# Mutating a minibinder against a Leptospira nucleotidyltransferase domain-containing protein

The target is a nucleotidyltransferase domain-containing protein from Leptospira, possibly a single domain of it.

Target sequence: MSVAVKNISEFQIFLKNSKLLSKYNLDRLGVFGSFARKDSNFHDIDILVENDIDFQSALSLKEELEKKLNLKVDLVLKKYANPIILHRANKEMIYVKE

Starting binder: MSEEKKKILRQAKEAMSLAGKDKSLFVQAVRALLMNSPLFRKLMEKYAKKLGVSLDAVDEDEQARSFKKALKAVIKELEAEQ

Predicted complex (target, then binder):
Amino acid sequence: MSVAVKNISEFQIFLKNSKLLSKYNLDRLGVFGSFARKDSNFHDIDILVENDIDFQSALSLKEELEKKLNLKVDLVLKKYANPIILHRANKEMIYVKE
Amino acid sequence: MSEEKKKILRQAKEAMSLAGKDKSLFVQAVRALLMNSPLFRKLMEKYAKKLGVSLDAVDEDEQARSFKKALKAVIKELEAEQ
């Protein structure tokens, strides 16, 4: 059953309840893009992962988030990200913890 | 074939498996290999030049297409050495 998440506060509650950060051994997630800017017309959630995570775990995290939130998730790994995307993300990043 | 080349072949095939699942993670996986393996970077640069594609495209769709073409060629070369 998916969980409706419309803003950062609801996303924070979702992370706390789901324990996903603990599951994937992550300290926090960066949120950027239209969701972070509180655009009411957002179509996806842009997420930055700072910790080293293997690519199969990253795919699993992305798919689990998409399934539970019923939203498209664009996952960006800080270490390997396109520098232009990283620069834009750093200007608008909001960090969330569980 | 050297142990380094065996590792590169395995990692290249793992990265290629992401291409059908998630374009962005595929591109990021190839970037990781380019950053961490001078030999992989040399092979990718050789085939990117031969195929007329860029490893530095800004557009993600274009980058994924270029990476896929060059990566296929690298995999084919390494498999032929087995």
């Amino acid at each position: 059953m998916s969980v409706a998440v419309k803003n950062i506060s609801e996303f924070q509650i979702f992370l706390k309840n789901s324990k996903l950060l603990s599951k994937y051994n992550l300290d926090r997630l960066g949120v950027f893009g239209s969701f972070a800017r509180k655009d009411s017309n957002f179509h996806d959630i842009d997420i930055l992962v700072e910790n080293d995570i293997d690519f199969q775990s990253a795919l699993s995290l992305k798919e689990e988030l998409e399934k539970k939130l019923n939203l498209k998730v664009d996952l960006v790994l800080k270490k390997y990200a396109n520098p232009i995307i990283l620069h834009r993300a750093n200007k608008e990043m909001i960090y969330v913890k569980e | 074939m050297s142990e380094e080349k065996k590792k590169i072949l395995r990692q290249a095939k793992e990265a290629m498996s992401l291409a059908g699942k998630d374009k962005s993670l595929f591109v990021q996986a190839v970037r990781a290999l380019l950053m961490n393996s001078p030999l992989f970077r040399k092979l990718m640069e050789k085939y990117a030049k031969k195929l007329g594609v860029s490893l530095d495209a800004v557009d993600e769709d274009e980058q994924a297409r270029s990476f896929k073409k060059a990566l296929k060629a690298v995999i084919k070369e390494l498999e032929a050495e087995q």

All structures and effects described here are computed predictions of the binding interface, not measurements.

## Gln28Asn and Ala29Val

Both binder residues sit in helix 2 against the target's Phe55, and Gln28 also hydrogen-bonds to the backbone of target Leu75 and Leu77. Computed binding goes down sharply, and no reliable complex emerges. Asparagine may be too short to reach that backbone, or valine may crowd Phe55.

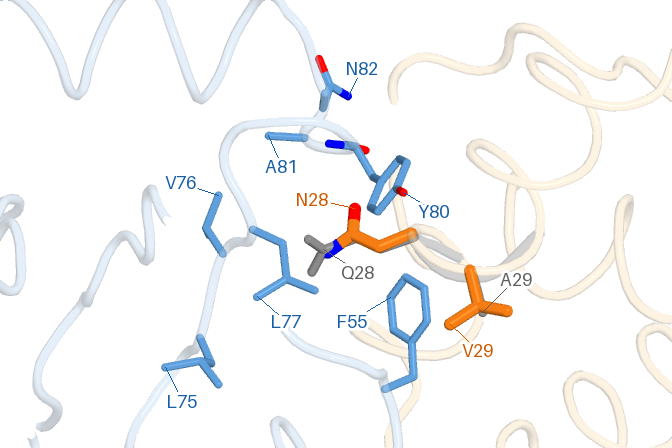
Gln28Asn and Ala29Val laid onto the parent's pose near target Phe55, Leu75 and Leu77, with old side chains gray, new ones orange and target residues blue. These views use one predicted model apiece and draw its polar contacts as dashes; only those that persist from model to model count as bonds in the text.

## Gln28Ile and Arg31Leu

Like Gln28, the binder's Arg31 in helix 2 hydrogen-bonds to target backbone, in its case at Tyr80. Computed binding drops steeply, leaving the pose uncertain. Neither replacement side chain can form hydrogen bonds, a likely cost, though their separate effects are unknown.

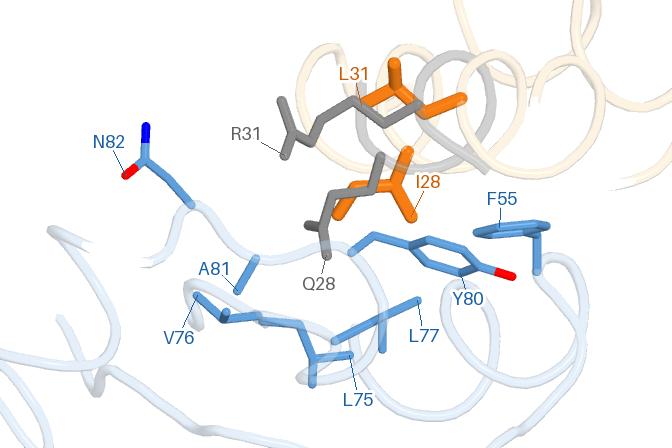
Gln28Ile and Arg31Leu near target Phe55, Leu75, Leu77 and Tyr80.

## Ala32Ile

Ala32, in binder helix 2, lies against target Phe55 and Tyr80. This mutation alone sends computed binding far down, with no dependable pose. The two rings probably leave room for little more than a methyl group.

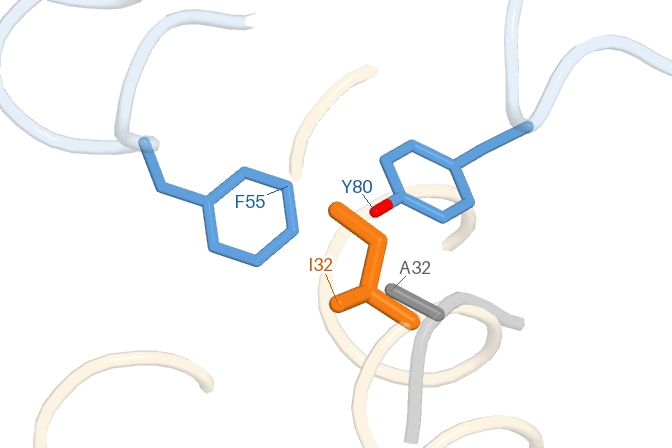
Ala32Ile beside target Phe55 and Tyr80.

## Leu18Lys

Leu18 reaches from binder helix 1 to the target's Phe55. With lysine there, computed binding falls a long way and the binder finds no convincing placement. A charged, flexible side chain is probably a poor substitute for leucine as cover for this ring.

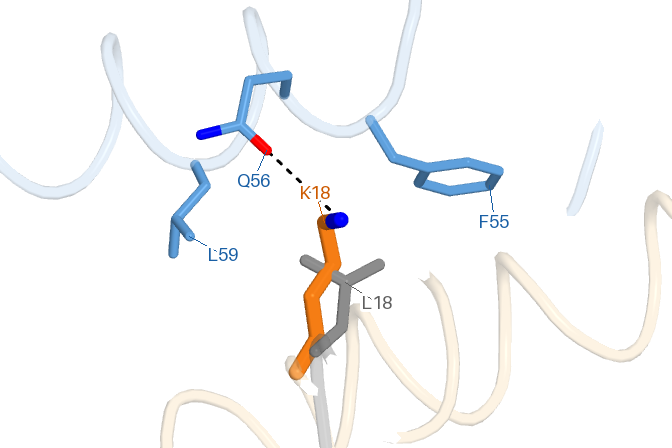
Leu18Lys with target Phe55, Gln56 and Leu59.

## Asp22Ile and Ser24Val

The binder's Asp22, in the loop between helices 1 and 2, forms a salt bridge with target Lys62, while Ser24 in helix 2 grazes target Leu75. Computed binding goes down heavily, and the pose is unresolved. Two branched, nonpolar side chains may disturb this turn, but either could be responsible.

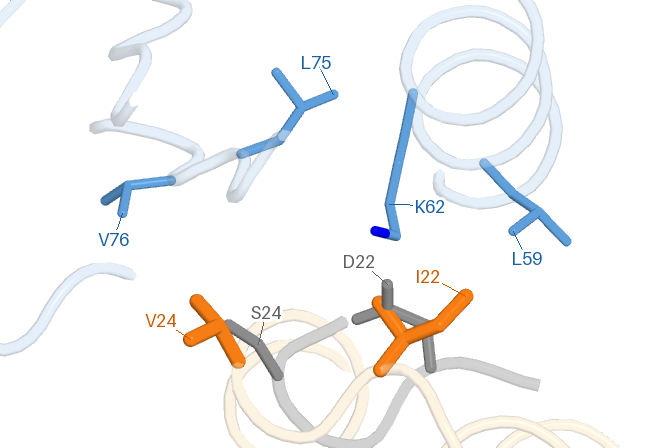
Asp22Ile and Ser24Val near target Leu59, Lys62, Leu75 and Val76.

## Val58Ile and Phe67Tyr

Val58, in a binder loop, touches target Ile84 and hydrogen-bonds through its backbone to target Asn82. Phe67, in binder helix 4, has no lasting target contact.

Computed binding goes up, and this variant becomes the parent. Ile58 still meets Ile84 but lacks the hydrogen bond, and Tyr67 makes no stable contact, so the contacts do not explain the gain.

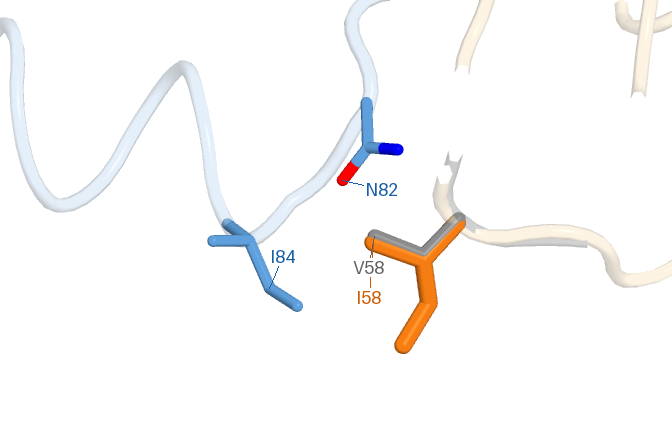
Val58Ile beside target Asn82 and Ile84.

## Ser24Trp and Ala32Phe

Two small residues of binder helix 2 become aromatic: Ser24, which skims target Leu75, and Ala32, which meets target Phe55 and Tyr80. Computed binding plunges, and no trustworthy pose remains. Crowding at position 32 would agree with Ala32Ile, although the tryptophan may contribute too.

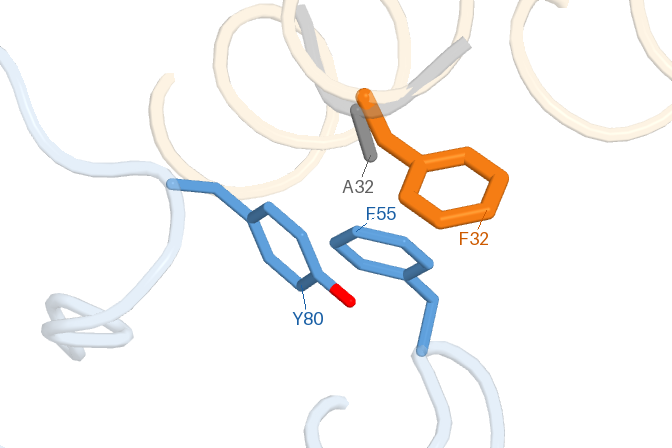
Ala32Phe with target Phe55 and Tyr80.

## Asp22Glu

This mutation lengthens the binder's salt-bridge partner for target Lys62 by one methylene. Computed binding goes down by a wide margin. Glu22 keeps the bridge and also touches target Leu59, but the binder's Lys21 loses its own contact with Leu59. The longer side chain may displace its neighbor, so preserving the charge is not enough.

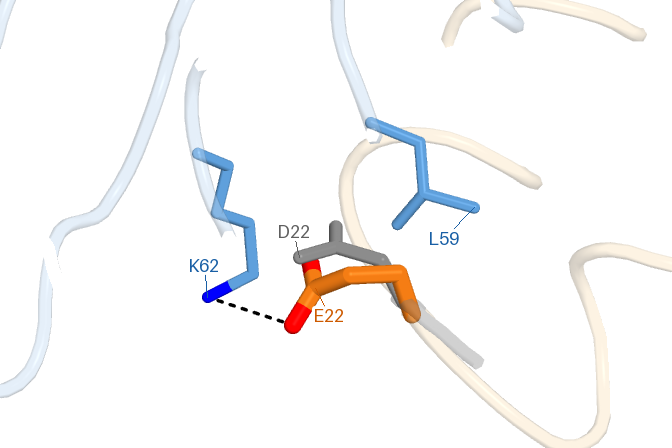
Asp22Glu beside target Leu59 and Lys62.

## Lys21Arg and Leu25Lys

Lys21 in binder helix 1 rests on target Leu59, and Leu25 in helix 2 covers target Ala58 and Leu59. The pair pushes computed binding far down, with no credible complex. Placing a charge on that nonpolar patch at position 25 is a plausible cause, but the arginine cannot be ruled out.

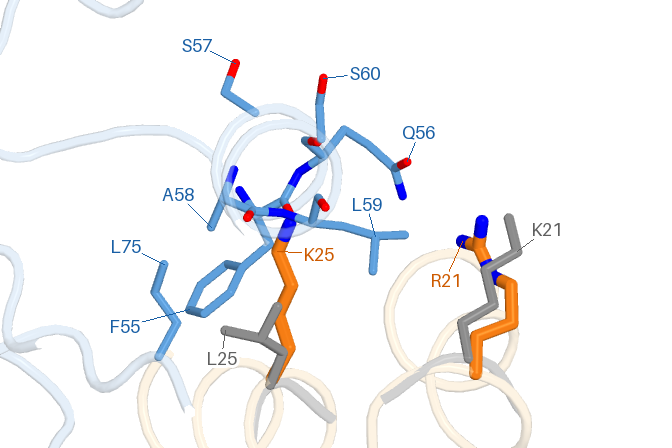
Leu25Lys and Lys21Arg laid onto the parent's pose near target Phe55, Ala58 and Leu59.

## Asp22Ser

A small, neutral side chain replaces the binder's loop aspartate, which pairs with target Lys62. Computed binding goes up, and the mutation joins Ile58 and Tyr67 in the new parent. Ser22 still touches Lys62, without a salt bridge. Given the results with isoleucine and glutamate, a compact polar residue seems to matter more here than charge.

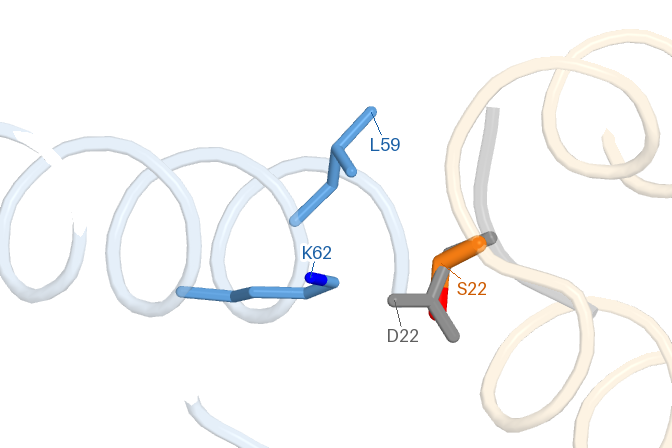
Asp22Ser beside target Leu59 and Lys62.

## Gln28Leu

The binder's Gln28 lies on target Phe55 and hydrogen-bonds to the target strand at Leu75 and Leu77. With leucine, computed binding goes down. Leu28 touches target Phe55, Val76, Leu77 and Tyr80, and binder Leu25 now reaches Leu77. The wider packing apparently cannot repay the lost hydrogen bonds, which glutamine's amide is well suited to make with an exposed strand.

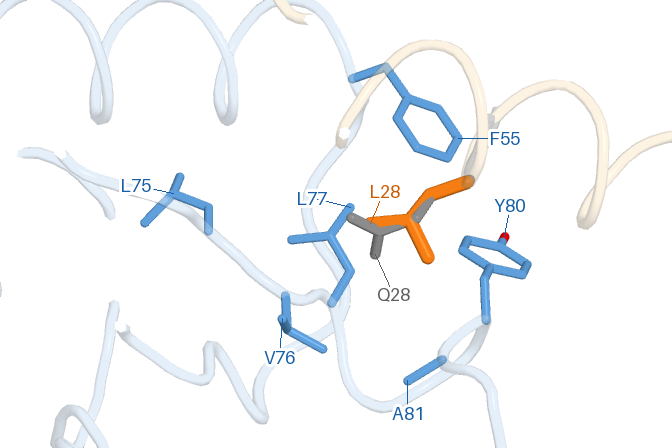
Gln28Leu among target Phe55, Leu75, Val76, Leu77 and Tyr80.

## Glu81Leu

Glu81, near the end of binder helix 4, has no persistent contact with the target. Computed binding holds about level, and the parent is kept. Leu81 also stays clear of the target, which probably explains the indifference.

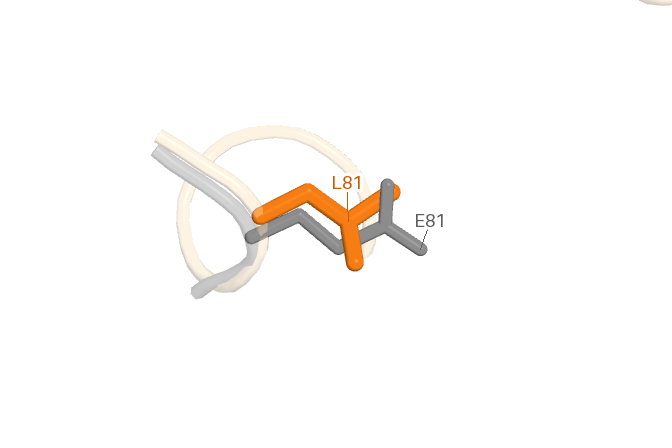
Glu81Leu, with no target residue close enough to draw.

## Leu18Trp and Ser24Val

In the current parent, Leu18 covers target Phe55 and Leu59, while Ser24 just brushes target Leu75. Computed binding declines. Trp18 keeps both contacts and adds target Gln56, and Val24 meets target Asp74. Tryptophan may be too bulky, or valine may sit poorly beside a carboxylate; this variant cannot separate the two.

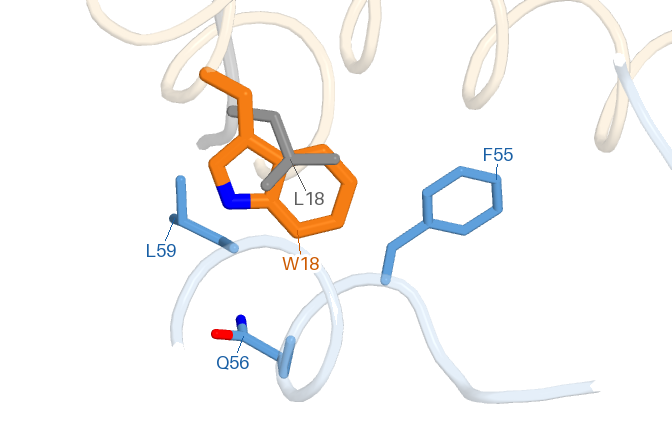
Leu18Trp with target Phe55, Gln56 and Leu59.

## Met35Leu

Met35, in binder helix 2, leans on target Tyr80. Computed binding is essentially unchanged, so methionine stays. Leu35 only grazes the ring, while binder Arg31 gains packing against it, perhaps making up the difference.

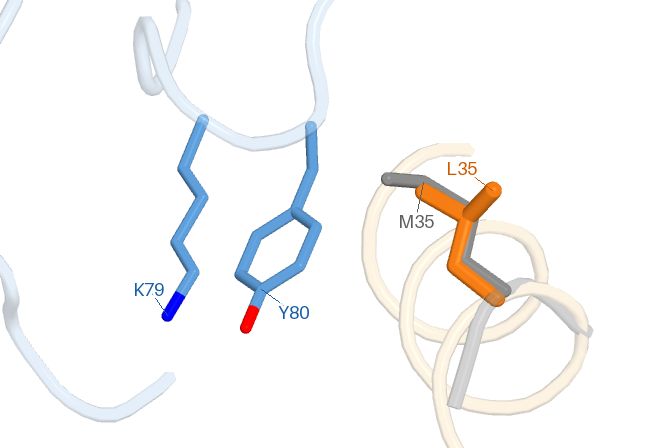
Met35Leu near target Lys79 and Tyr80.

## Glu14Ile and Leu18Lys

In binder helix 1, Glu14 lightly touches target Gln56, and Leu18 lies over target Phe55 and Leu59. Computed binding goes down steeply. Ile14 makes no lasting contact, and Lys18 keeps Phe55 and hydrogen-bonds to Gln56 but loses Leu59. Since Leu18Lys alone was also damaging, the lysine is the likelier cause.

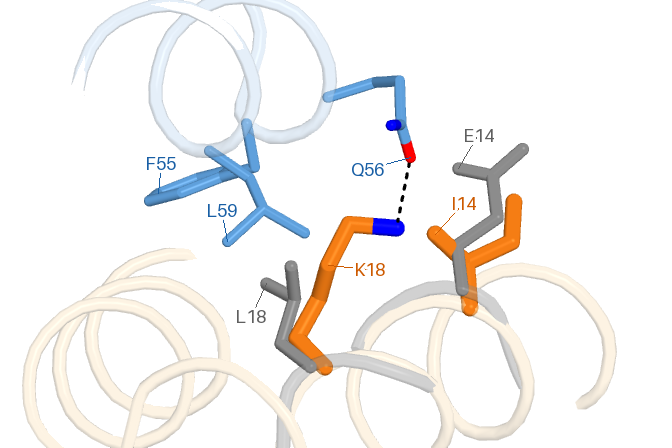
Leu18Lys and Glu14Ile near target Phe55, Gln56 and Leu59.

## Leu18Met and Gln28Leu

This variant changes the binder's Leu18, on target Phe55 and Leu59, and Gln28, which bonds to the target's strand backbone. Computed binding falls. Met18 retains only Phe55, and Leu28 again trades hydrogen bonds for packing. New bonds from binder Ser24 and Arg31 to the backbone of target Leu75 and Ala81, respectively, do not rescue it. Gln28Leu could account for the decline, leaving methionine's effect unclear.

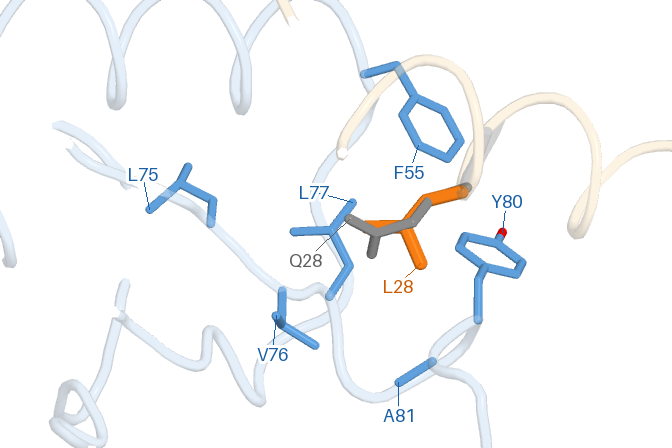
Gln28Leu with target Phe55, Leu75, Val76, Leu77 and Tyr80.

## Arg10Glu and Met35Gln

Arg10 in binder helix 1 has no stable target contact, whereas Met35 rests against target Tyr80. Computed binding stays about the same, and neither mutation is kept. Glu10 likewise finds no partner, and Gln35 skims target Lys79 and Tyr80. Position 35 appears to be a tolerant edge of the interface.

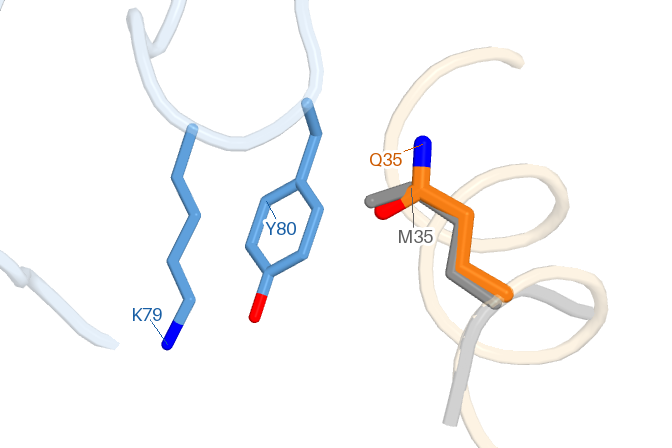
Met35Gln near target Lys79 and Tyr80.

## Leu18Ala and Ile58Leu

The binder's Leu18 covers target Phe55 and Leu59, while Ile58 now only brushes target Asn82 and Ile84. Computed binding goes far down. Ala18 loses hold of the target, although Leu58 packs against Ile84 and restores the backbone hydrogen bond to Asn82. Uncovering the hydrophobic patch probably dominates, but neither mutation is tested alone.

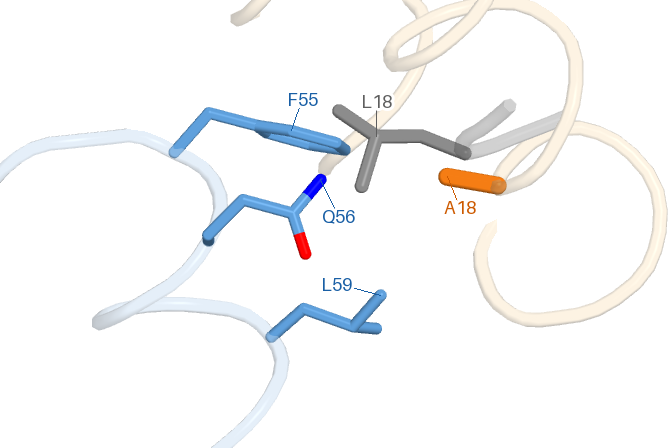
Leu18Ala with target Phe55, Gln56 and Leu59.

## Ile58Val

This mutation returns binder position 58, lightly touching target Asn82 and Ile84, to its starting residue. Computed binding scarcely moves, and the parent stands. Val58 has no consistent target contact. Isoleucine thus seems dispensable in this background, hinting that Tyr67 contributed to the earlier gain, though it is never tested by itself.

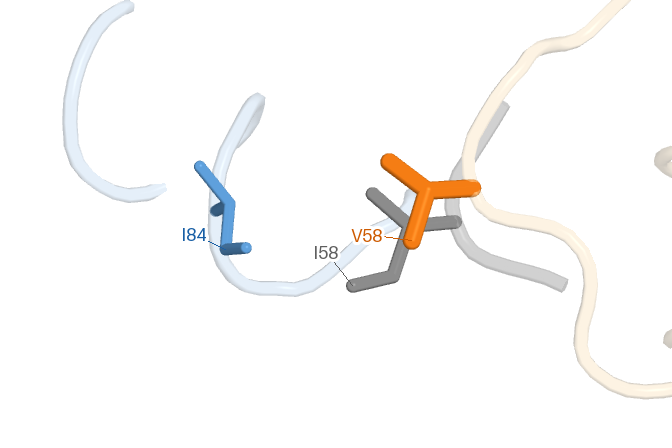
Ile58Val near target Ile84.

## The final design and what the target wants

The best design carries Asp22Ser, Val58Ile and Phe67Tyr. Its computed binding is far above that of the starting binder, and its interface is confidently predicted.

Final binder: MSEEKKKILRQAKEAMSLAGKSKSLFVQAVRALLMNSPLFRKLMEKYAKKLGVSLDAIDEDEQARSYKKALKAVIKELEAEQ

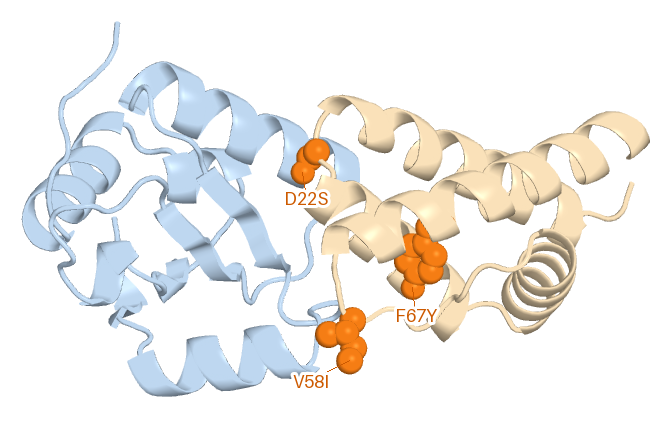
The final complex, with the target pale blue, the binder pale orange and side chains that differ from the start as orange spheres.

The predictions favor close, nonpolar cover for the target's Phe55, Ala58 and Leu59. On the binder, that means leucine at 18 and 25, with Lys21 lying along Leu59. Alanine suits 32, against target Phe55 and Tyr80, and probably 29, although the evidence for 21, 25 and 29 comes only from paired mutations.

Polar contacts flank this core. Binder position 28 favors glutamine, which hydrogen-bonds to the backbone of target Leu75 and Leu77. In the final model, binder Arg31 bonds to the backbone of target Tyr80, and binder Ser17 to target Gln56. Serine is the preferred residue at binder position 22, even at the cost of a salt bridge. Binder positions 10, 35, 58 and 81 look tolerant, while Tyr67 is worth keeping despite its unexplained role.

The predictions argue against bulk at 32, a charged or tiny side chain at 18, a longer one at 22, and exchanging the hydrogen bonds of Gln28 for extra hydrophobic contact.